# Shaping a two-helix minibinder against CheY

The target is the chemotaxis response regulator CheY from Tistlia consotensis: MNEVAVVIADDDESQRREIAEFLDRLGVSHAEACDGGEAKKLFTEMQPKIVLLDMNMPKIDGVEAFRWMREQDSRAKIILMSGYMNRVREANESELGAFAVVEKPIPLRTLGQFIKNVLSGRVPA

The starting binder has 63 residues: SSAEKQSLIYMLFFAMIRRDRVRRREDIGSEEKRELLREIEENMMILMFMLREVMEEEARERQ

This is the structural model for those sequences.
Amino acid sequence: MNEVAVVIADDDESQRREIAEFLDRLGVSHAEACDGGEAKKLFTEMQPKIVLLDMNMPKIDGVEAFRWMREQDSRAKIILMSGYMNRVREANESELGAFAVVEKPIPLRTLGQFIKNVLSGRVPA
Amino acid sequence: SSAEKQSLIYMLFFAMIRRDRVRRREDIGSEEKRELLREIEENMMILMFMLREVMEEEARERQ
Repeated sequence: MNEVAVVIADDDESQRREIAEFLDRLGVSHAEACDGGEAKKLFTEMQPKIVLLDMNMPKIDGVEAFRWMREQDSRAKIILMSGYMNRVREANESELGAFAVVEKPIPLRTLGQFIKNVLSGRVPA
Repeated sequence: SSAEKQSLIYMLFFAMIRRDRVRRREDIGSEEKRELLREIEENMMILMFMLREVMEEEARERQ
């Protein structure tokens, strides 16, 4: 069983690599997807606790992948990444199942610390 | 930094909106609703802790 803590679904190679490298430095296991189909496959195969999902992927339907993941009745916490925060109100109204929304450009220190805090909240004393 | 602070404030704001929406839902059971609210409130506590850390860091930078 090749489980990971985080799946990164983002078709921006530079951003995806940056996030992955930062998670490596934090000791957080992860897998990367460059489109919605790959994201769905990794979601199923890796059973991640957290999914970082880019909503602005022009080649893949982030909204469709999000809805699909929600339908799987997963306890995974889906964090949405968006490049237009003044339109976040629209997304938030349709994204009741999202755990959090993070504005692009992604503040890596903030995101990484948030992820670690979320993961440790389940691993108690 | 100012960018980190703003990001945390927006994330906290969305958590508050989500909490309000979950409280208003009548199509889910009371036990499921309580679980969702606990999760959201835990997330908000994490965000408030992180925001406090960023604010303390900014105060040191002004010295």

The binder's first helix lies along the target's strand residue Val102 and nearby loops. Its second helix covers the target's Phe99 and a helical face bearing Thr110, Phe114 and Val118. Around this largely nonpolar site, the target's Lys77, Glu93 and Arg109 form salt bridges with the binder.

All structures and binding effects here are computed, and none has been tested by experiment. Each variant is made from the best design so far and compared with it.

## The first helix and the loop around target Gly97

Does combining Lys5→Arg, Tyr10→Gly and Arg18→His sacrifice binding strength? No, predicted strength improves, and all three swaps carry forward. Binder position 5 has no lasting target contact either way, and Gly10 gives up the tyrosine's contact with target Met85. His18 rests against target Gly97, replacing the arginine's hydrogen bonds to the backbone of Leu96 and Ala98. Binder Glu4 also gains contact with target Pro107. These contacts do not readily explain the gain, and no single swap can take the credit.

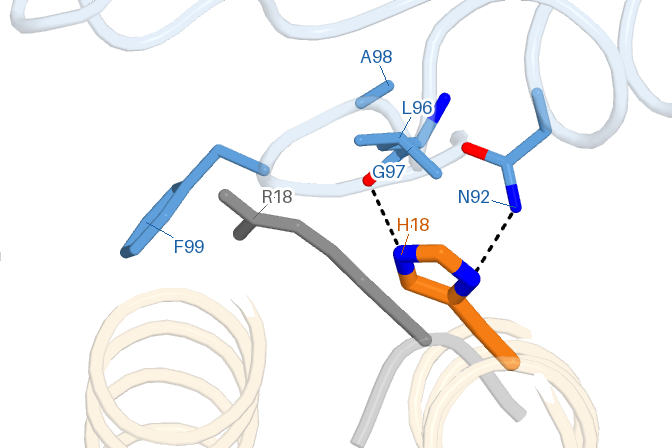
Arg18→His, with the old side chain in gray, the new one in orange, and target residues including Leu96, Gly97 and Ala98 in blue. Throughout, dashed lines are the polar contacts of just the one model drawn; the text follows the consensus of the predictions, so the two can differ.

What does Leu36→Arg do to binding? It greatly weakens predicted binding. This leucine on the binder's second helix lies against target Leu96, whereas the variant has no reliable placement. A charged group is probably a poor substitute in a contact between two oily side chains.

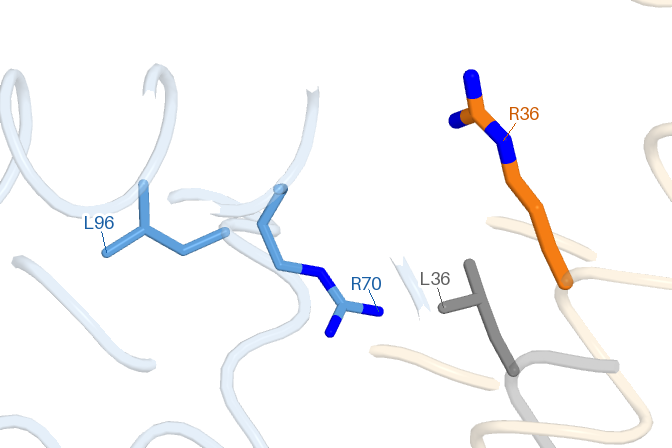
Leu36→Arg beside target Arg70 and Leu96.

## Around target Phe114 and Phe99

Should a variant with Glu4→Arg, Met11→Gly and Glu32→Val keep, gain or lose binding? It is expected to lose a great deal, and its position on the target becomes uncertain. Beforehand, binder Glu4 pairs with target Arg109, Met11 touches target Val102 and Phe114, and Glu32 grazes target Leu96. Charge repulsion at position 4 and a cavity at position 11 are both plausible causes, but we cannot separate them.

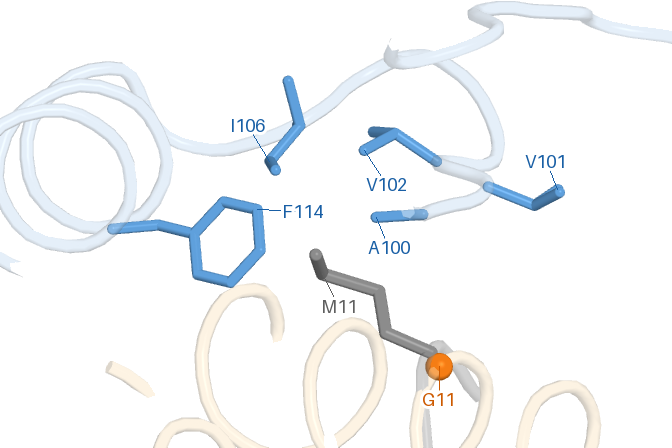
Met11→Gly near target Val102, Ile106 and Phe114, with the variant laid onto the earlier pose.

How would Ile46→Trp change the interaction? It would weaken it sharply, by prediction. The binder's isoleucine fits against target Phe114, Asn117 and Val118. Tryptophan keeps Asn117 and reaches Arg122, Val123 and Pro124, even hydrogen bonding to the Arg122 backbone, but it leaves Phe114 and Val118. The ring seems too large for the central spot, and its outlying contacts apparently do not compensate.

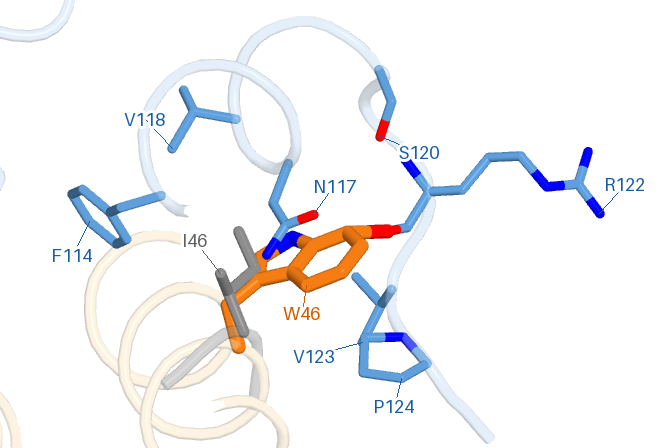
Ile46→Trp among target Phe114, Asn117, Val118, Arg122 and Val123.

Does Glu39→Arg cost binding strength? Yes, predicted strength falls steeply, and no dependable bound arrangement emerges. Glu39, on the binder's second helix, only brushes target Lys77 and Phe99. Still, reversing its charge would put a positive group near that lysine, so repulsion may matter even where contact is light.

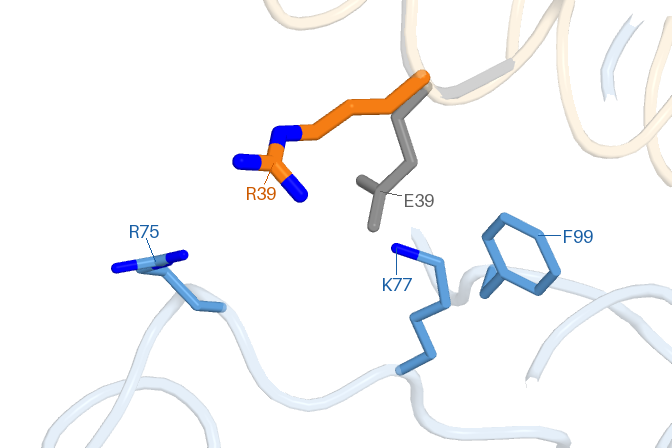
Glu39→Arg near target Arg75, Lys77 and Phe99, with the variant laid onto the earlier pose.

## The target's strand and the surrounding rim

What does Phe14→Leu do to binding? It weakens modeled binding. From the binder's first helix, the phenylalanine reaches target Met85, Val88, Asn92 and Val101. Leucine keeps only Val101 of these and picks up Arg87 as the binder shifts. This suggests that being nonpolar is not enough here, and that a broad, flat ring fits better.

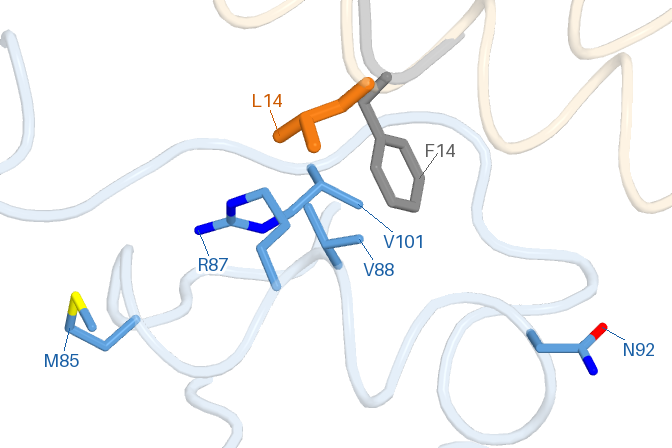
Phe14→Leu with target Met85, Arg87, Val88, Asn92 and Val101.

Would you expect Arg21→Tyr, Glu39→Gly and Glu42→Met together to keep, gain or lose binding? The prediction is a heavy loss, with no trustworthy placement. Binder Arg21 loses its charge pairing with target Glu93, although it also stops presenting a like charge to Arg89. The other swaps remove two acids near target Lys77, including the salt bridge from binder Glu42. Lost charge pairing may be responsible, and glycine may also loosen the helix.

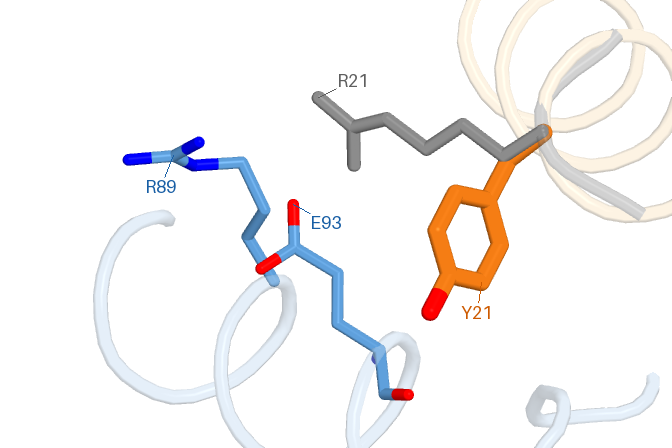
Arg21→Tyr near target Arg89 and Glu93, with the variant laid onto the earlier pose.

How would Glu4→Asn, His18→Leu and Ile46→Thr change the interaction? They are predicted to weaken it severely, leaving the new contacts uncertain. The binder gives up the charge that pairs with target Arg109, the ring against Gly97, and some of the nonpolar surface covering Phe114 and Val118. Smaller, polar threonine could suit that patch poorly, but its effect is not isolated.

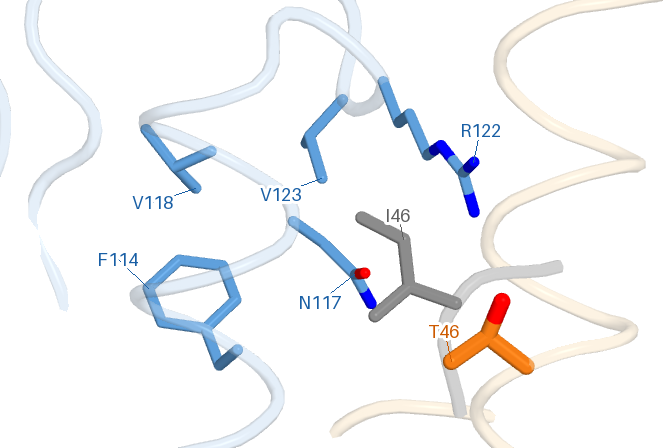
Ile46→Thr beside target Phe114, Asn117 and Val118.

Does Met45→Ala sacrifice binding strength? No, predicted strength is about the same, and the best design so far keeps methionine. Either side chain reaches target Val123 from the binder's second helix, so the extra length seems to add little.

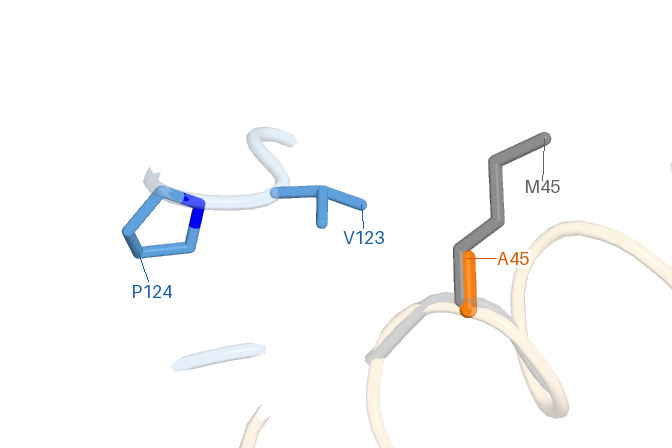
Met45→Ala beside target Val123 and Pro124.

What do Ser7→Tyr, Phe14→Ser and Glu57→Ala do to binding? They weaken it in the prediction. Where binder Ser7 skims target Ile106 and Pro107, tyrosine meets Val102 and Pro107 and hydrogen bonds to the Glu103 backbone. However, Ser14 hardly reaches target Asn92, and Ala57 drops a salt bridge to target Arg109. The binder shifts, and its Asn43 loses a hydrogen bond to the target's Phe99 backbone. Losing the ring at position 14 may contribute, as the leucine variant suggests.

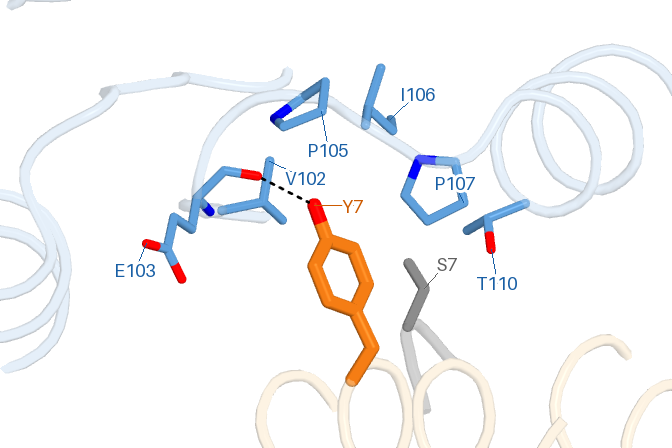
Ser7→Tyr with target Val102, Glu103, Ile106 and Pro107.

Is the His18→Ser variant expected to keep, gain or lose binding? It is predicted to keep it, and histidine stays. The binder trades contact with target Gly97 for a hydrogen bond to Ser94, so this position appears to accept more than one polar side chain.

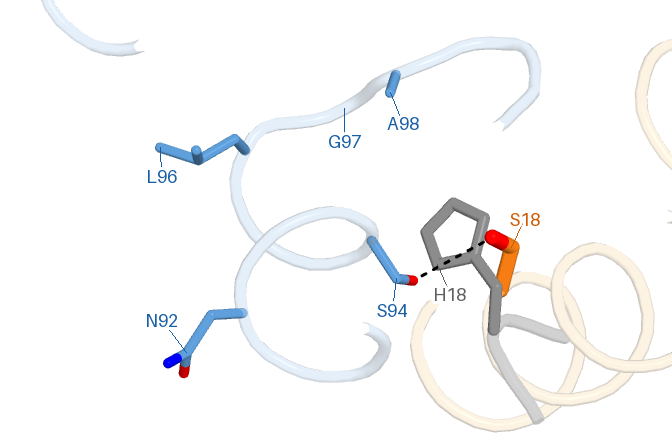
His18→Ser near target Ser94 and Gly97.

How would Phe14→Tyr change the interaction? It would strengthen the modeled interaction, and the swap carries forward. The binder's ring still touches target Asn92 and Val101, while exchanging Met85 and Val88 for Ala98 and Ala100. It also hydrogen bonds to Asn92 and the Ala98 backbone. Tyrosine probably helps by keeping the shape that leucine and serine lack and adding a hydroxyl where partners are available.

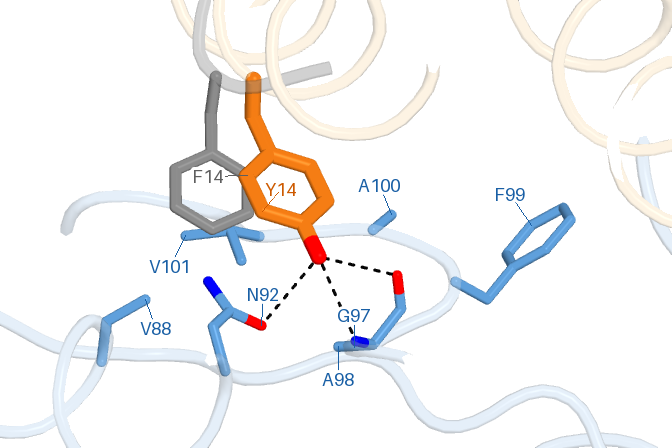
Phe14→Tyr among target Asn92, Ala98, Ala100 and Val101.

## The target's last helix and its flanking loops

Does combining Asn43→Leu, Met45→Tyr and Met50→Gln cost binding strength? Yes, the computed loss is large. Binder Leu43 still touches target Phe99 and Phe114, but its side chain cannot make asparagine's hydrogen bond to the Phe99 backbone. Gln50 keeps target Thr110 while losing Gln113 and Phe114, and position 45 makes no persistent contact before or after. The binder shifts, taking its Met11 off Phe114 too. Both the missing bond and the thinner nonpolar cover could contribute.

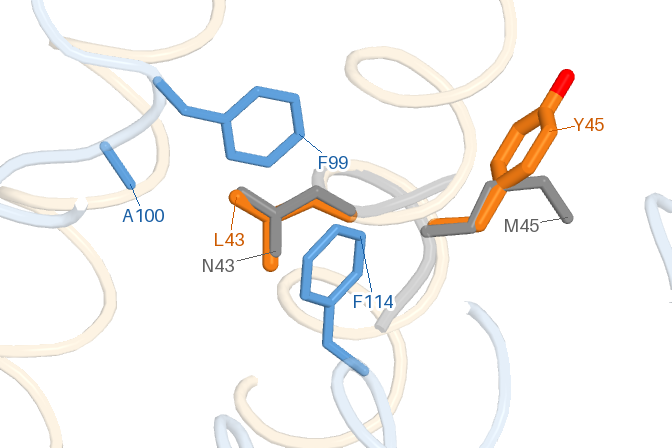
Asn43→Leu and Met45→Tyr with target Phe99, Ala100 and Phe114, the old binder laid onto the new pose.

What does Ala3→Trp do to binding? Nothing notable: predicted binding holds steady, and alanine stays. Near the start of the binder, alanine just grazes target Pro107. Tryptophan spreads over Pro105, Ile106 and Pro107 and hydrogen bonds to the Pro105 backbone. The contacts do not explain why this brings no gain.

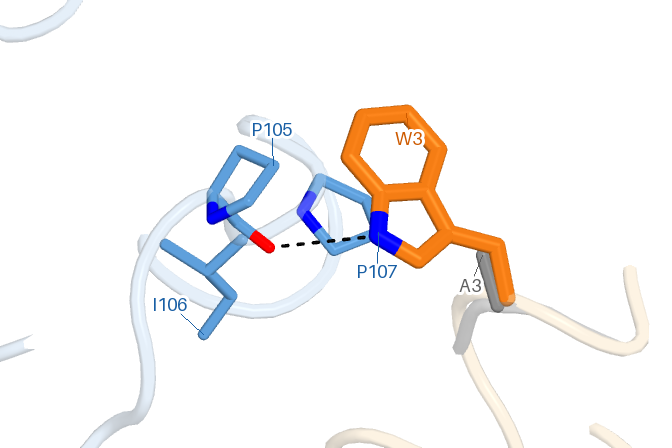
Ala3→Trp beside target Pro105, Ile106 and Pro107.

Should Glu42→Phe keep, gain or lose binding? It is expected to gain, and the swap is kept. In the best design so far, binder Glu42 no longer holds its earlier salt bridge to target Lys77 or any other stable contact. Phenylalanine settles against target Val118, Gly121, Arg122 and Val123, and binder Phe49 reaches target Ala125. The likely benefit is nonpolar contact with the target's tail while binder Ile46 stays in place.

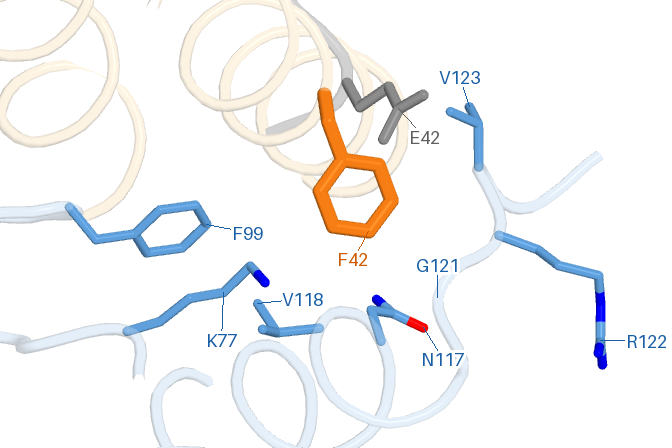
Glu42→Phe with target Lys77, Val118, Gly121, Arg122 and Val123.

How would Leu8→Tyr change the interaction? It would weaken the predicted interaction greatly. Both binder residues touch target Thr110, and tyrosine adds a hydrogen bond to it. Yet the binder shifts: its Glu4 loses target Pro107 and Arg109, and its Ser7 loses target Ile106. The larger ring may push the start of the first helix out of place.

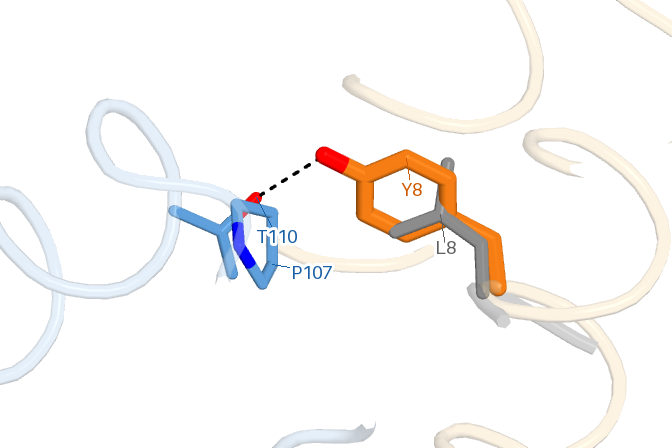
Leu8→Tyr near target Pro107 and Thr110, with the old binder laid onto the new pose.

## The whole interface

The best design overall carries Lys5→Arg, Tyr10→Gly, Phe14→Tyr, Arg18→His and Glu42→Phe. Its interface is modeled with confidence, and its predicted binding is far better than the starting design's.

Its sequence is: SSAERQSLIGMLFYAMIHRDRVRRREDIGSEEKRELLREIEFNMMILMFMLREVMEEEARERQ

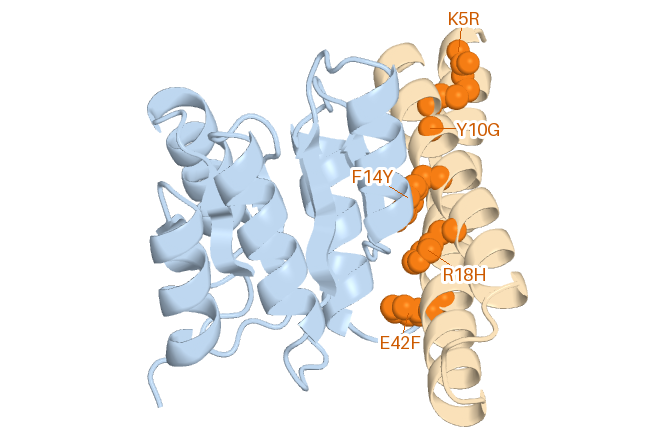
The final complex, with the target in pale blue, the binder in pale orange, and side chains that differ from the start as orange spheres.

What, then, does this target want? The predictions favor a nonpolar center around target Phe114, supplied by binder Met11, Ile46, Leu47 and Met50, with Leu8 alongside on target Thr110. Single swaps support an aromatic ring at binder position 14, preferably tyrosine, and phenylalanine at 42 against the target's tail.

The favored design also keeps binder Asn43 bonded to the target's Phe99 backbone, Glu39 facing target Lys77, and Glu4 and Glu57 facing target Arg109. Evidence for binder positions 4, 11, 43, 50 and 57 comes only from combined swaps, and Leu47 is never varied. Positions 3, 18 and 45 allow some latitude.

The predictions argue against bulky rings at binder positions 8 and 46, arginine at 36 or 39, and removing the ring at 14. They tend to favor new contacts that leave the existing fit intact.